Side-chain changes in a minibinder against a bacterial DUF3467 domain-containing protein

An asparagine at the head of a largely hydrophobic strand marked the binding site on the target, a bacterial DUF3467 domain-containing protein. The binder was an 87-residue miniprotein. All structures were predicted, and every binding outcome was computed from them rather than measured.

Target sequence: MSQDNKKEGLNIELNEDIAEGVYSNLAIINHSPSDFVVDFIQMMPGVKKAKVKSRVILTPQHAKRLMKALKDNISKFENQHGEIKDLDPSSGIPINFGGPTPLA

Starting binder: SFHVSLVFASLADMMRLVEILQSTVEEDDNLSADEIRRITAMLVETIKLLPDDSPQSRAIRRRVNEVLAMLDKKYPDLFKIFYPEMQ

Here is the predicted structure of the unmutated complex.
């Protein structure tokens, strides 16, 4: 959704340091009775510690709504662009160790 | 008590997490009960997320089992509380 269209409805500010985003190759999800916590983590080759790049705290109701909205958005993406393959060595994110794309 | 769910970008990242956890267990002889619980939970969850029985997935499973065995050796009383039934 374009930011130009948002000027007429919801007033949202996106600062440049947030707009650049974070790279994450691992997410950890935890919950308690009152909170869901999603940590977006970056792991680097050869580095012994992973860094939490962003922590998002949601109520259980908000987390459930987010899951449903994400599922709906993925369905729309797949309808337009085809099925998203599961991430294993034969599909998803390419992992090439000097040979053809791994097969299932 | 803790529910942890892990979302990995790749099998390489799964192995990378297991290697970090292994180093933590190897290099620190004074892990707290809470740290041992978290490490054990992450190792167990990693096995659940393995997508197949490929050589790469089997290598990850072997490494996880090695780290779990190391935890059992270094912290036998606490580890039995957190992982009573499984390897």
């Amino acid at each position: 959704m374009s930011q130009d269209n948002k000027k007429e409805g919801l007033n949202i500010e996106l600062n440049e340091d947030i707009a650049e985003g974070v790279y994450s190759n691992l997410a950890i999800i935890n919950h308690s009775p009152s909170d869901f916590v999603v940590d977006f983590i970056q792991m680097m080759p050869g580095v012994k510690k992973a860094k939490v790049k962003s922590r998002v705290i949601l109520t259980p109701q908000h987390a459930k709504r987010l899951m449903k909205a994400l599922k709906d958005n993925i369905s729309k993406f797949e309808n337009q662009h085809g099925e998203i393959k599961d991430l294993d060595p034969s599909s998803g994110i390419p992992i090439n160790f000097g040979g053809p794309t791994p097969l299932a | 008590s803790f529910h942890v769910s892990l979302v990995f970008a790749s099998l390489a990242d799964m192995m990378r997490l297991v290697e970090i956890l292994q180093s933590t267990v190897e290099e620190d002889d004074n892990l707290s009960a809470d740290e041992i619980r978290r490490i054990t939970a992450m190792l167990v969850e990693t096995i659940k997320l393995l997508p197949d029985d490929s050589p790469q997935s089997r290598a990850i499973r072997r490494r996880v089992n090695e780290v779990l065995a190391m935890l059992d050796k270094k912290y036998p009383d606490l580890f039995k509380i957190f992982y009573p039934e499984m390897q």

In the starting model, binder Ser5, Val7 and Ala9 formed backbone hydrogen bonds with target Ile29, Ala27 and Asn25, pairing the two strands. The binder's first helix lay against target Asn25, Leu26 and the loop bearing Met43, Pro45 and Lys48. Each round changed the incumbent, the best design up to that point.

Round 1. Threonine was put in place of binder Phe8, a strand residue resting on target Leu26. The variant was predicted to bind less well and was dropped. Thr8 only grazed target Asn25, and binder Ala9 and Asp13 lost their hydrogen bonds to that residue, although binder Phe2 gained contact with target Asn30. The large ring probably helped seat this end of the strand.

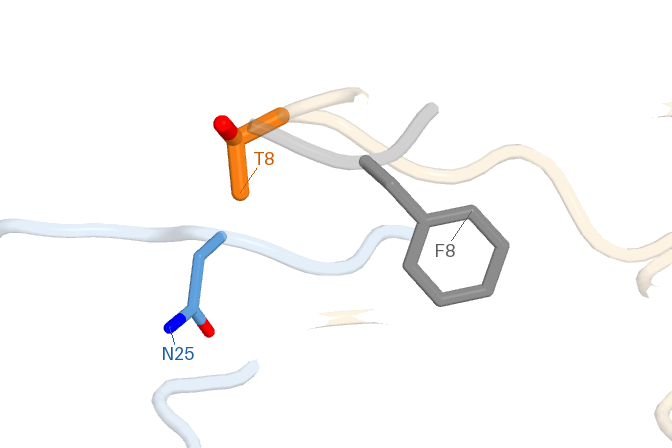
Threonine (orange) in place of Phe8 (gray) near target Asn25 (blue), with the old binder overlaid on the new pose. Here and below, any dashes link polar atoms that lie close in one sampled model; the discussion ignores those that don't recur across predictions.

Round 2. Aspartate replaced binder Glu27, which formed a salt bridge from the first helix to target Lys48, and histidine replaced Pro51, a loop residue brushing target Leu87. The modelled hold was essentially unchanged, and the incumbent stayed. Asp27 kept the bridge, suggesting that either acid could serve, while His51 made no lasting contact.

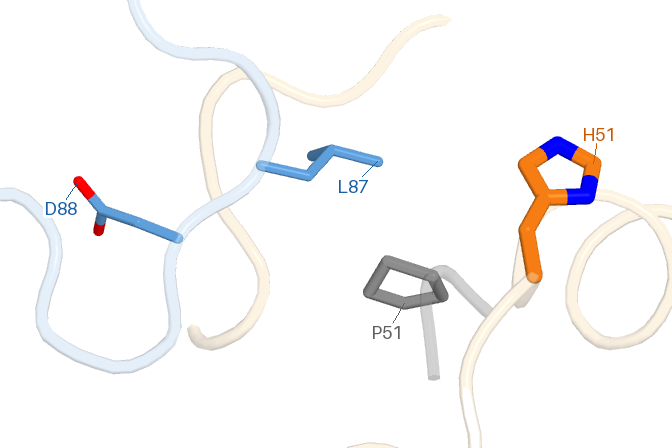
Histidine in place of Pro51, with target Leu87 and Asp88.

Round 3. Two binder loops received changes: asparagine in place of Ala9, which lay against target Asn25, and methionine in place of Asp52, which skimmed target Asp88 and Pro89. There was reason to expect stronger binding, and both were carried forward. Asn9 kept alanine's contacts and added a hydrogen bond to the backbone of target Ser24, whereas Met52 had no stable partner. The new bond was a plausible cause, but this round could not separate the changes.

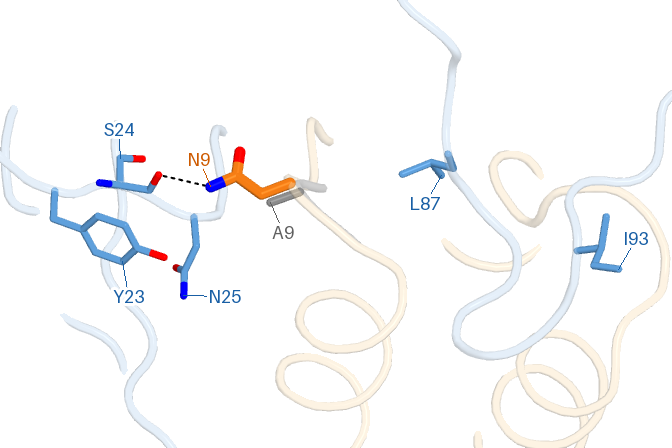
Asparagine in place of Ala9, with target Tyr23, Ser24 and Asn25.

Round 4. Alanine returned in place of binder Asn9, which bonded to target Ser24 and Asn25. The predicted grip loosened, so Asn9 stayed. Ala9 retained the Asn25 contacts but lost the Ser24 bond. Since binder Met52 was present in both designs, this isolated a benefit of asparagine, probably from its polar side chain.

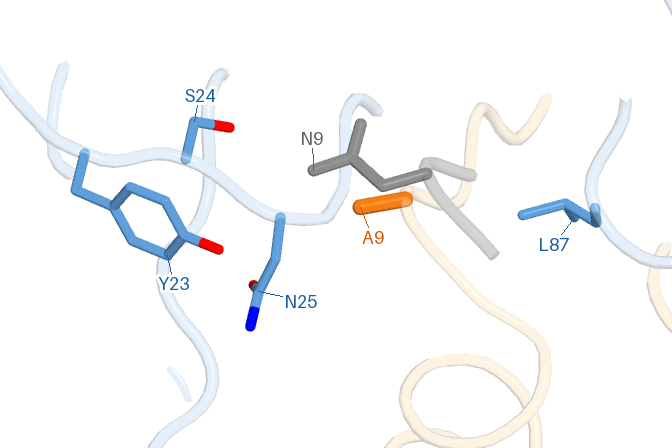
Alanine in place of Asn9, with target Tyr23, Ser24 and Asn25.

Round 5. Lysine replaced binder Leu6, which sat against target Leu26 and Ile28, and glycine replaced Leu17, which reached from the first helix to target Leu26 and Met43. The variant was a far weaker predicted binder and was discarded. It could not be placed reliably on the target, leaving its contacts unknown. A charge in a hydrophobic patch, or the lost packing and helix stability that come with glycine, could each have been responsible.

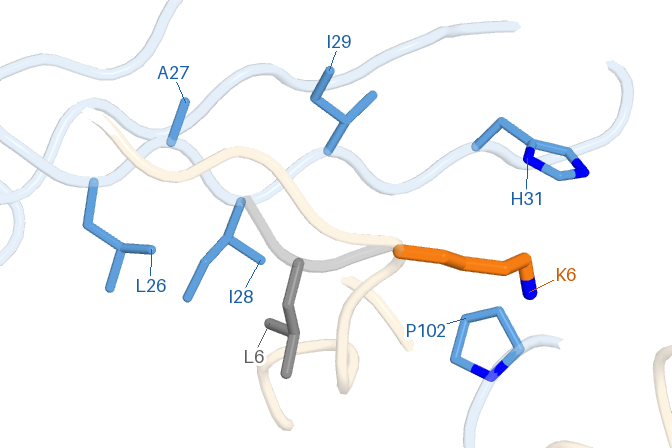
Lysine in place of Leu6, with target Leu26, Ala27, Ile28 and Ile29.

Round 6. Serine was put in place of binder Val7, which both paired with target Ala27 through the backbone and rested against it. The variant was expected to bind more tightly and became the incumbent. Ser7 kept only the backbone bond, and the binder shifted, separating its Leu6 from target Leu26 and breaking the bond from its Asn9 to target Ser24. These losses did not explain the gain.

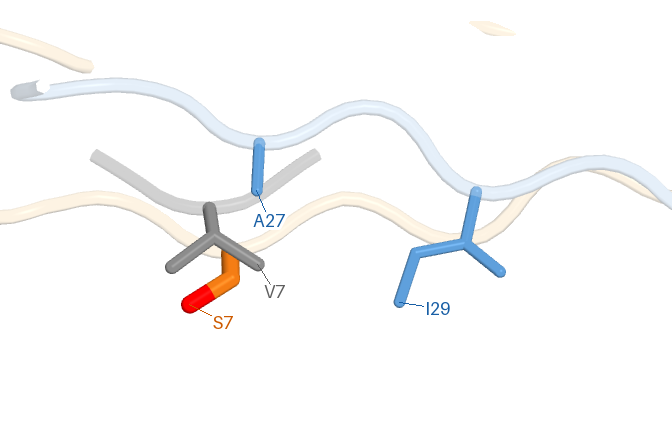
Serine in place of Val7, with target Ala27 and Ile29.

Round 7. Methionine replaced the binder's own Lys48, a second-helix residue that grazed target Ala104. With this change, predicted binding was about the same, and the incumbent stood. The pose moved and Met48 found no steady partner, suggesting a peripheral position.

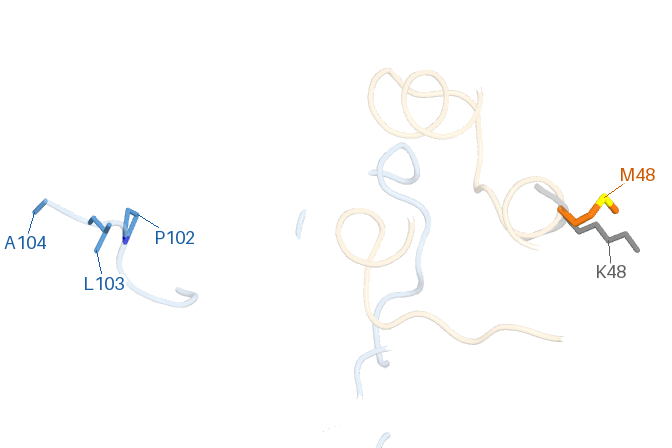
Methionine in place of binder Lys48, with target Pro102, Leu103 and Ala104.

Round 8. Glutamine was put in place of binder Asn9, which by now contacted only target Asn25. The computed hold was much as before, and asparagine was retained. In a shifted pose, Gln9 preserved the Asn25 contacts and hydrogen-bonded to target Tyr23. Either amide apparently suited this polar spot, and the extra bond brought no clear advantage.

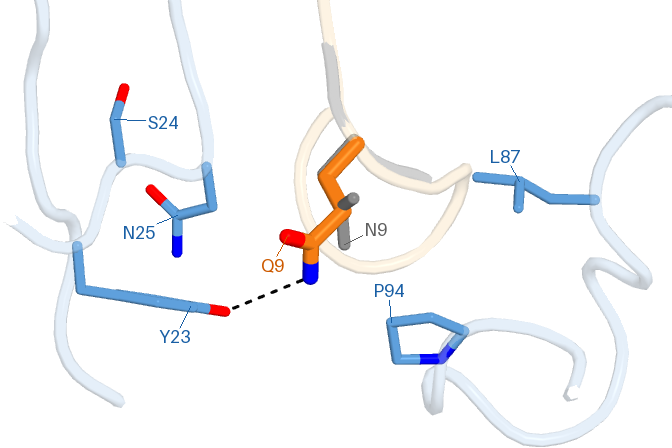
Glutamine in place of Asn9, with target Tyr23, Ser24 and Asn25.

Round 9. Phenylalanine replaced binder Met42, a second-helix residue in faint contact with target Ile28. Binding was expected to be neither stronger nor weaker, and the change was not kept. Phe42 settled against Ile28 as the pose moved, so added hydrophobic contact here seemed insufficient by itself.

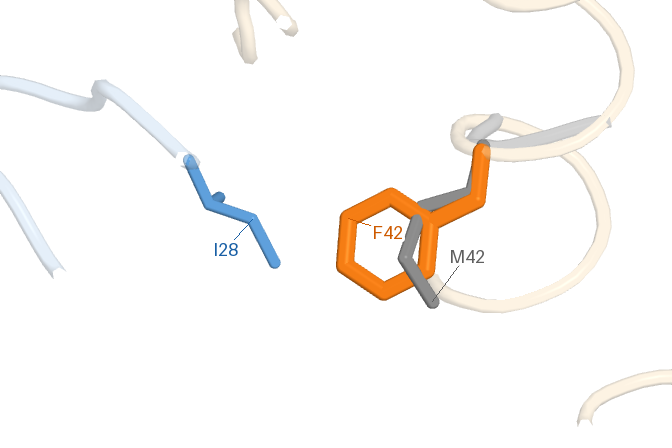
Phenylalanine in place of Met42 near target Ile28, with the old binder overlaid on the new pose.

Round 10. Tyrosine replaced binder Phe2, a loop residue without stable target contact, and phenylalanine replaced Leu17, which lay on target Leu26 and Met43. The modelled grip tightened, and both changes entered the incumbent. The pose shifted, with Tyr2 still unengaged and Phe17 meeting the same partners as leucine. The larger ring may have filled that hydrophobic patch better, but neither change was tested alone.

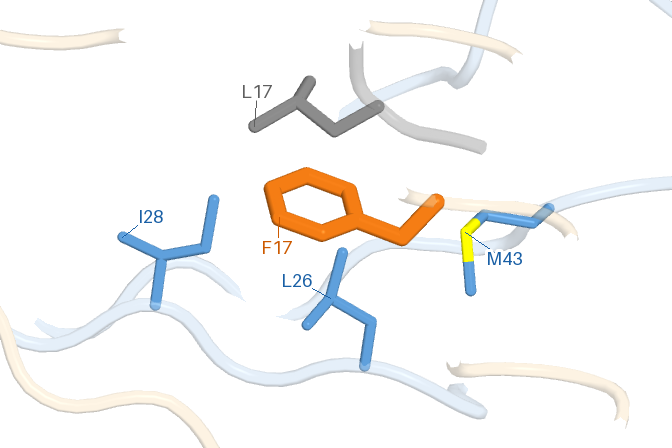
Phenylalanine in place of Leu17, with target Leu26, Ile28 and Met43.

Round 11. Alanine replaced binder Leu6, which packed against target Ile28, and glycine replaced Ala69, a third-helix residue outside the interface. The result was a weaker predicted binder, which was set aside. In the altered pose, Ala6 merely brushed target Leu26 and Ala27. Lost hydrophobic packing was a likely cause, consistent with round 5, although glycine might also have destabilized its helix.

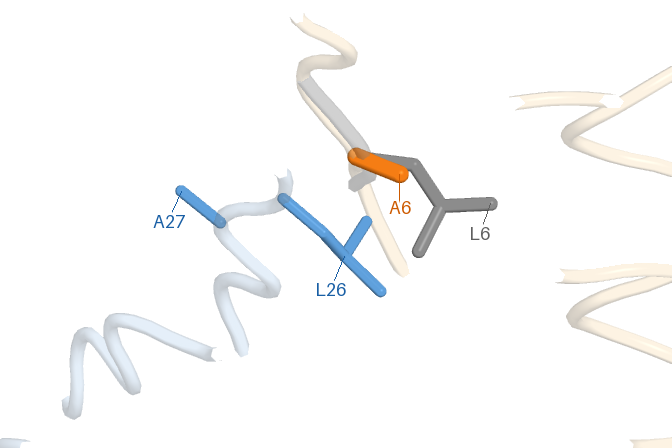
Alanine in place of Leu6 near target Leu26 and Ala27, with the old binder overlaid on the new pose.

Round 12. Valine was put in place of binder Ile60, a third-helix residue with no persistent target contact. The variant was expected to bind about as well as the incumbent, which remained. Although the pose moved, Val60 also stayed clear of the target, probably explaining why this small trim mattered little.

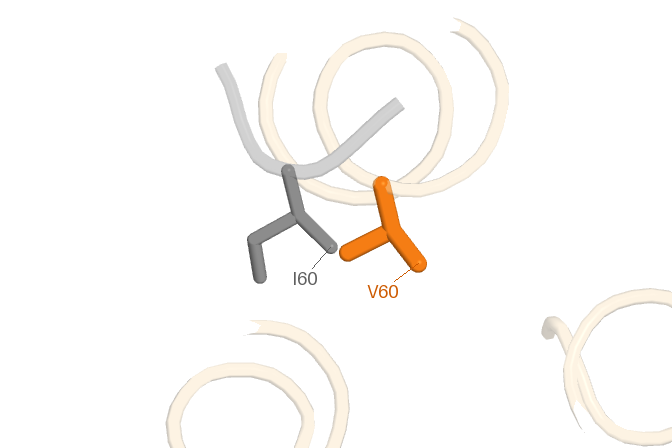
Valine in place of Ile60, with no target residue near enough to draw.

Round 13. Leucine replaced binder Met70, another third-helix residue away from the interface. With leucine there, the binder was modelled to bind much the same, and the change was not adopted. Leu70 likewise had no target partner, and one hydrophobic side chain presumably stood in for the other.

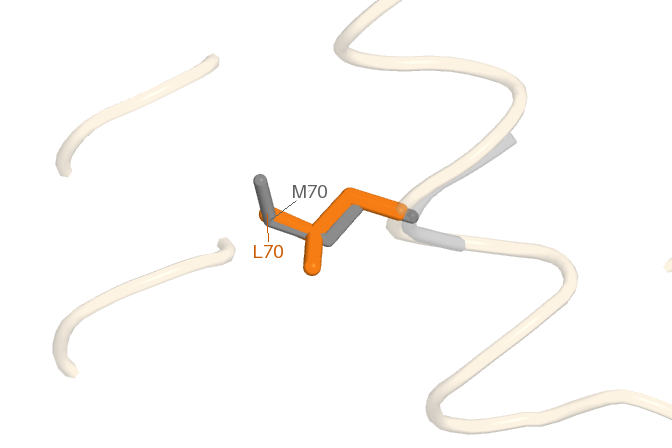
Leucine in place of Met70, with no target residue within drawing range.

Round 14. Valine returned in place of binder Ser7, which paired with target Ala27, and leucine in place of Phe17, which covered target Leu26 and Met43. The predicted hold was weaker, and the incumbent was kept. Val7 again rested on Ala27, and Leu17 retained both partners. Binder Leu6 regained target Leu26, binder Asn9 regained its bond to target Ser24, and binder Arg16 reached target Met44. The extra contacts did not explain the outcome, which agreed with rounds 6 and 10 without separating the two reversions.

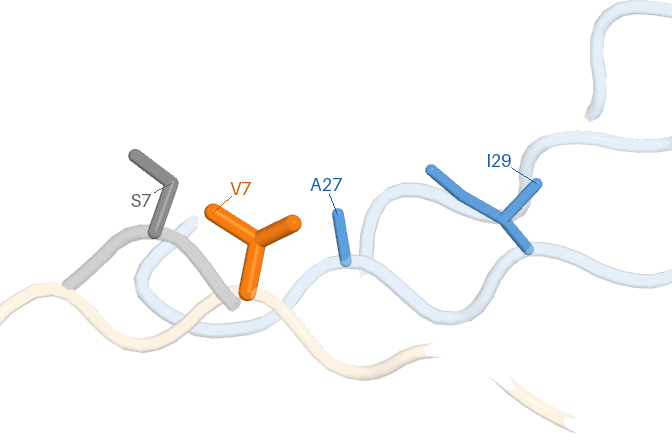
Valine in place of Ser7, with target Ala27 and Ile29.

Round 15. Tryptophan replaced binder Asn9, which lay against target Asn25, and serine replaced Leu49, a second-helix residue skimming target Asp88. There was reason to expect much weaker binding, and the pair was rejected. In a shifted pose, Trp9 kept the Asn25 contacts, pressed against target Ser24 and bonded to its backbone, while binder Leu11 gained target Leu87. Ser49 made no stable contact. The contacts did not account for so large a loss; the bulky ring may have displaced the binder, or serine may have weakened its fold.

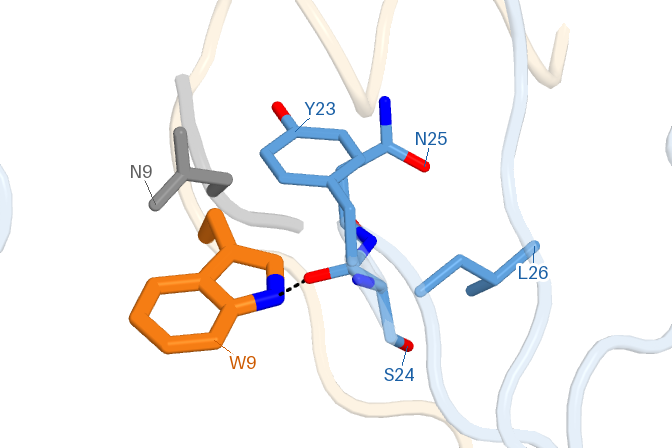
Tryptophan in place of Asn9, with target Tyr23, Ser24, Asn25 and Leu26.

Round 16. Valine replaced binder Ile47 in the second helix, and tyrosine replaced Phe82 in the fourth; neither original residue steadily touched the target. The computed grip neither tightened nor loosened appreciably, and the incumbent stood. Both new residues remained outside the interface, where such conservative changes probably mattered little.

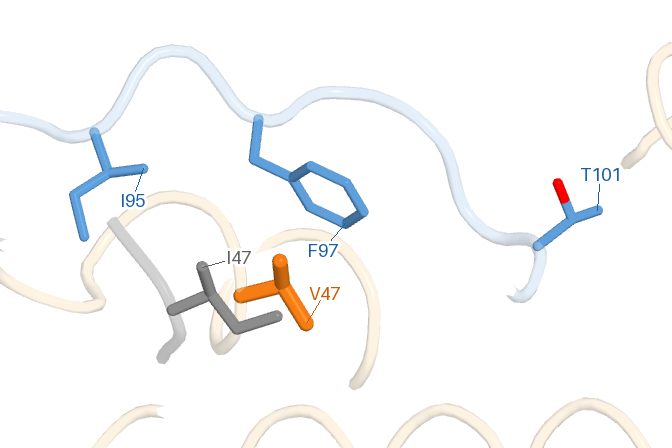
Valine in place of binder Ile47, with target Ile95, Phe97 and Thr101.

The best design overall came from round 10 and carried Tyr2, Ser7, Asn9, Phe17 and Met52. It was predicted to bind far better than the starting binder, with a confidently modelled interface.

Final binder: SYHVSLSFNSLADMMRFVEILQSTVEEDDNLSADEIRRITAMLVETIKLLPMDSPQSRAIRRRVNEVLAMLDKKYPDLFKIFYPEMQ

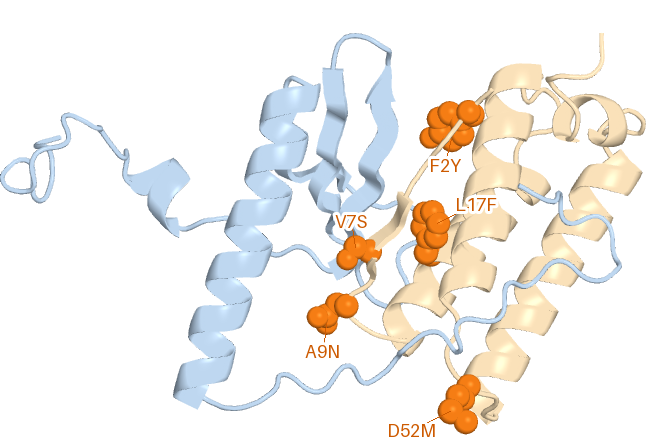
The final complex, with the target pale blue, the binder pale orange and the side chains that differ from the start as orange spheres.

Taken together, the predictions favored a binder that paired its backbone with target Asn25, Ala27 and Ile29 and covered target Leu26, Ile28 and Met43 with large hydrophobic side chains. Binder Leu6, Phe8 and Phe17 supplied that cover alongside Ile20, though only Phe8 was tested alone. Serine was favored over valine at binder position 7, for reasons the contacts left open. Position 9 suited an amide, with asparagine ahead of alanine and glutamine comparable to asparagine. Either acid at binder position 27 appeared adequate opposite target Lys48. Binder His3, Ser5, Asp13, Arg16 and Ile20 lay in the interface but were never varied.

The predictions disfavored threonine at binder position 8, as well as the paired changes that put lysine or alanine at 6, glycine at 17, or tryptophan at 9 with serine at 49. Conservative changes in the later helices offered no predicted gain, and extra contacts alone were an unreliable guide to a better design.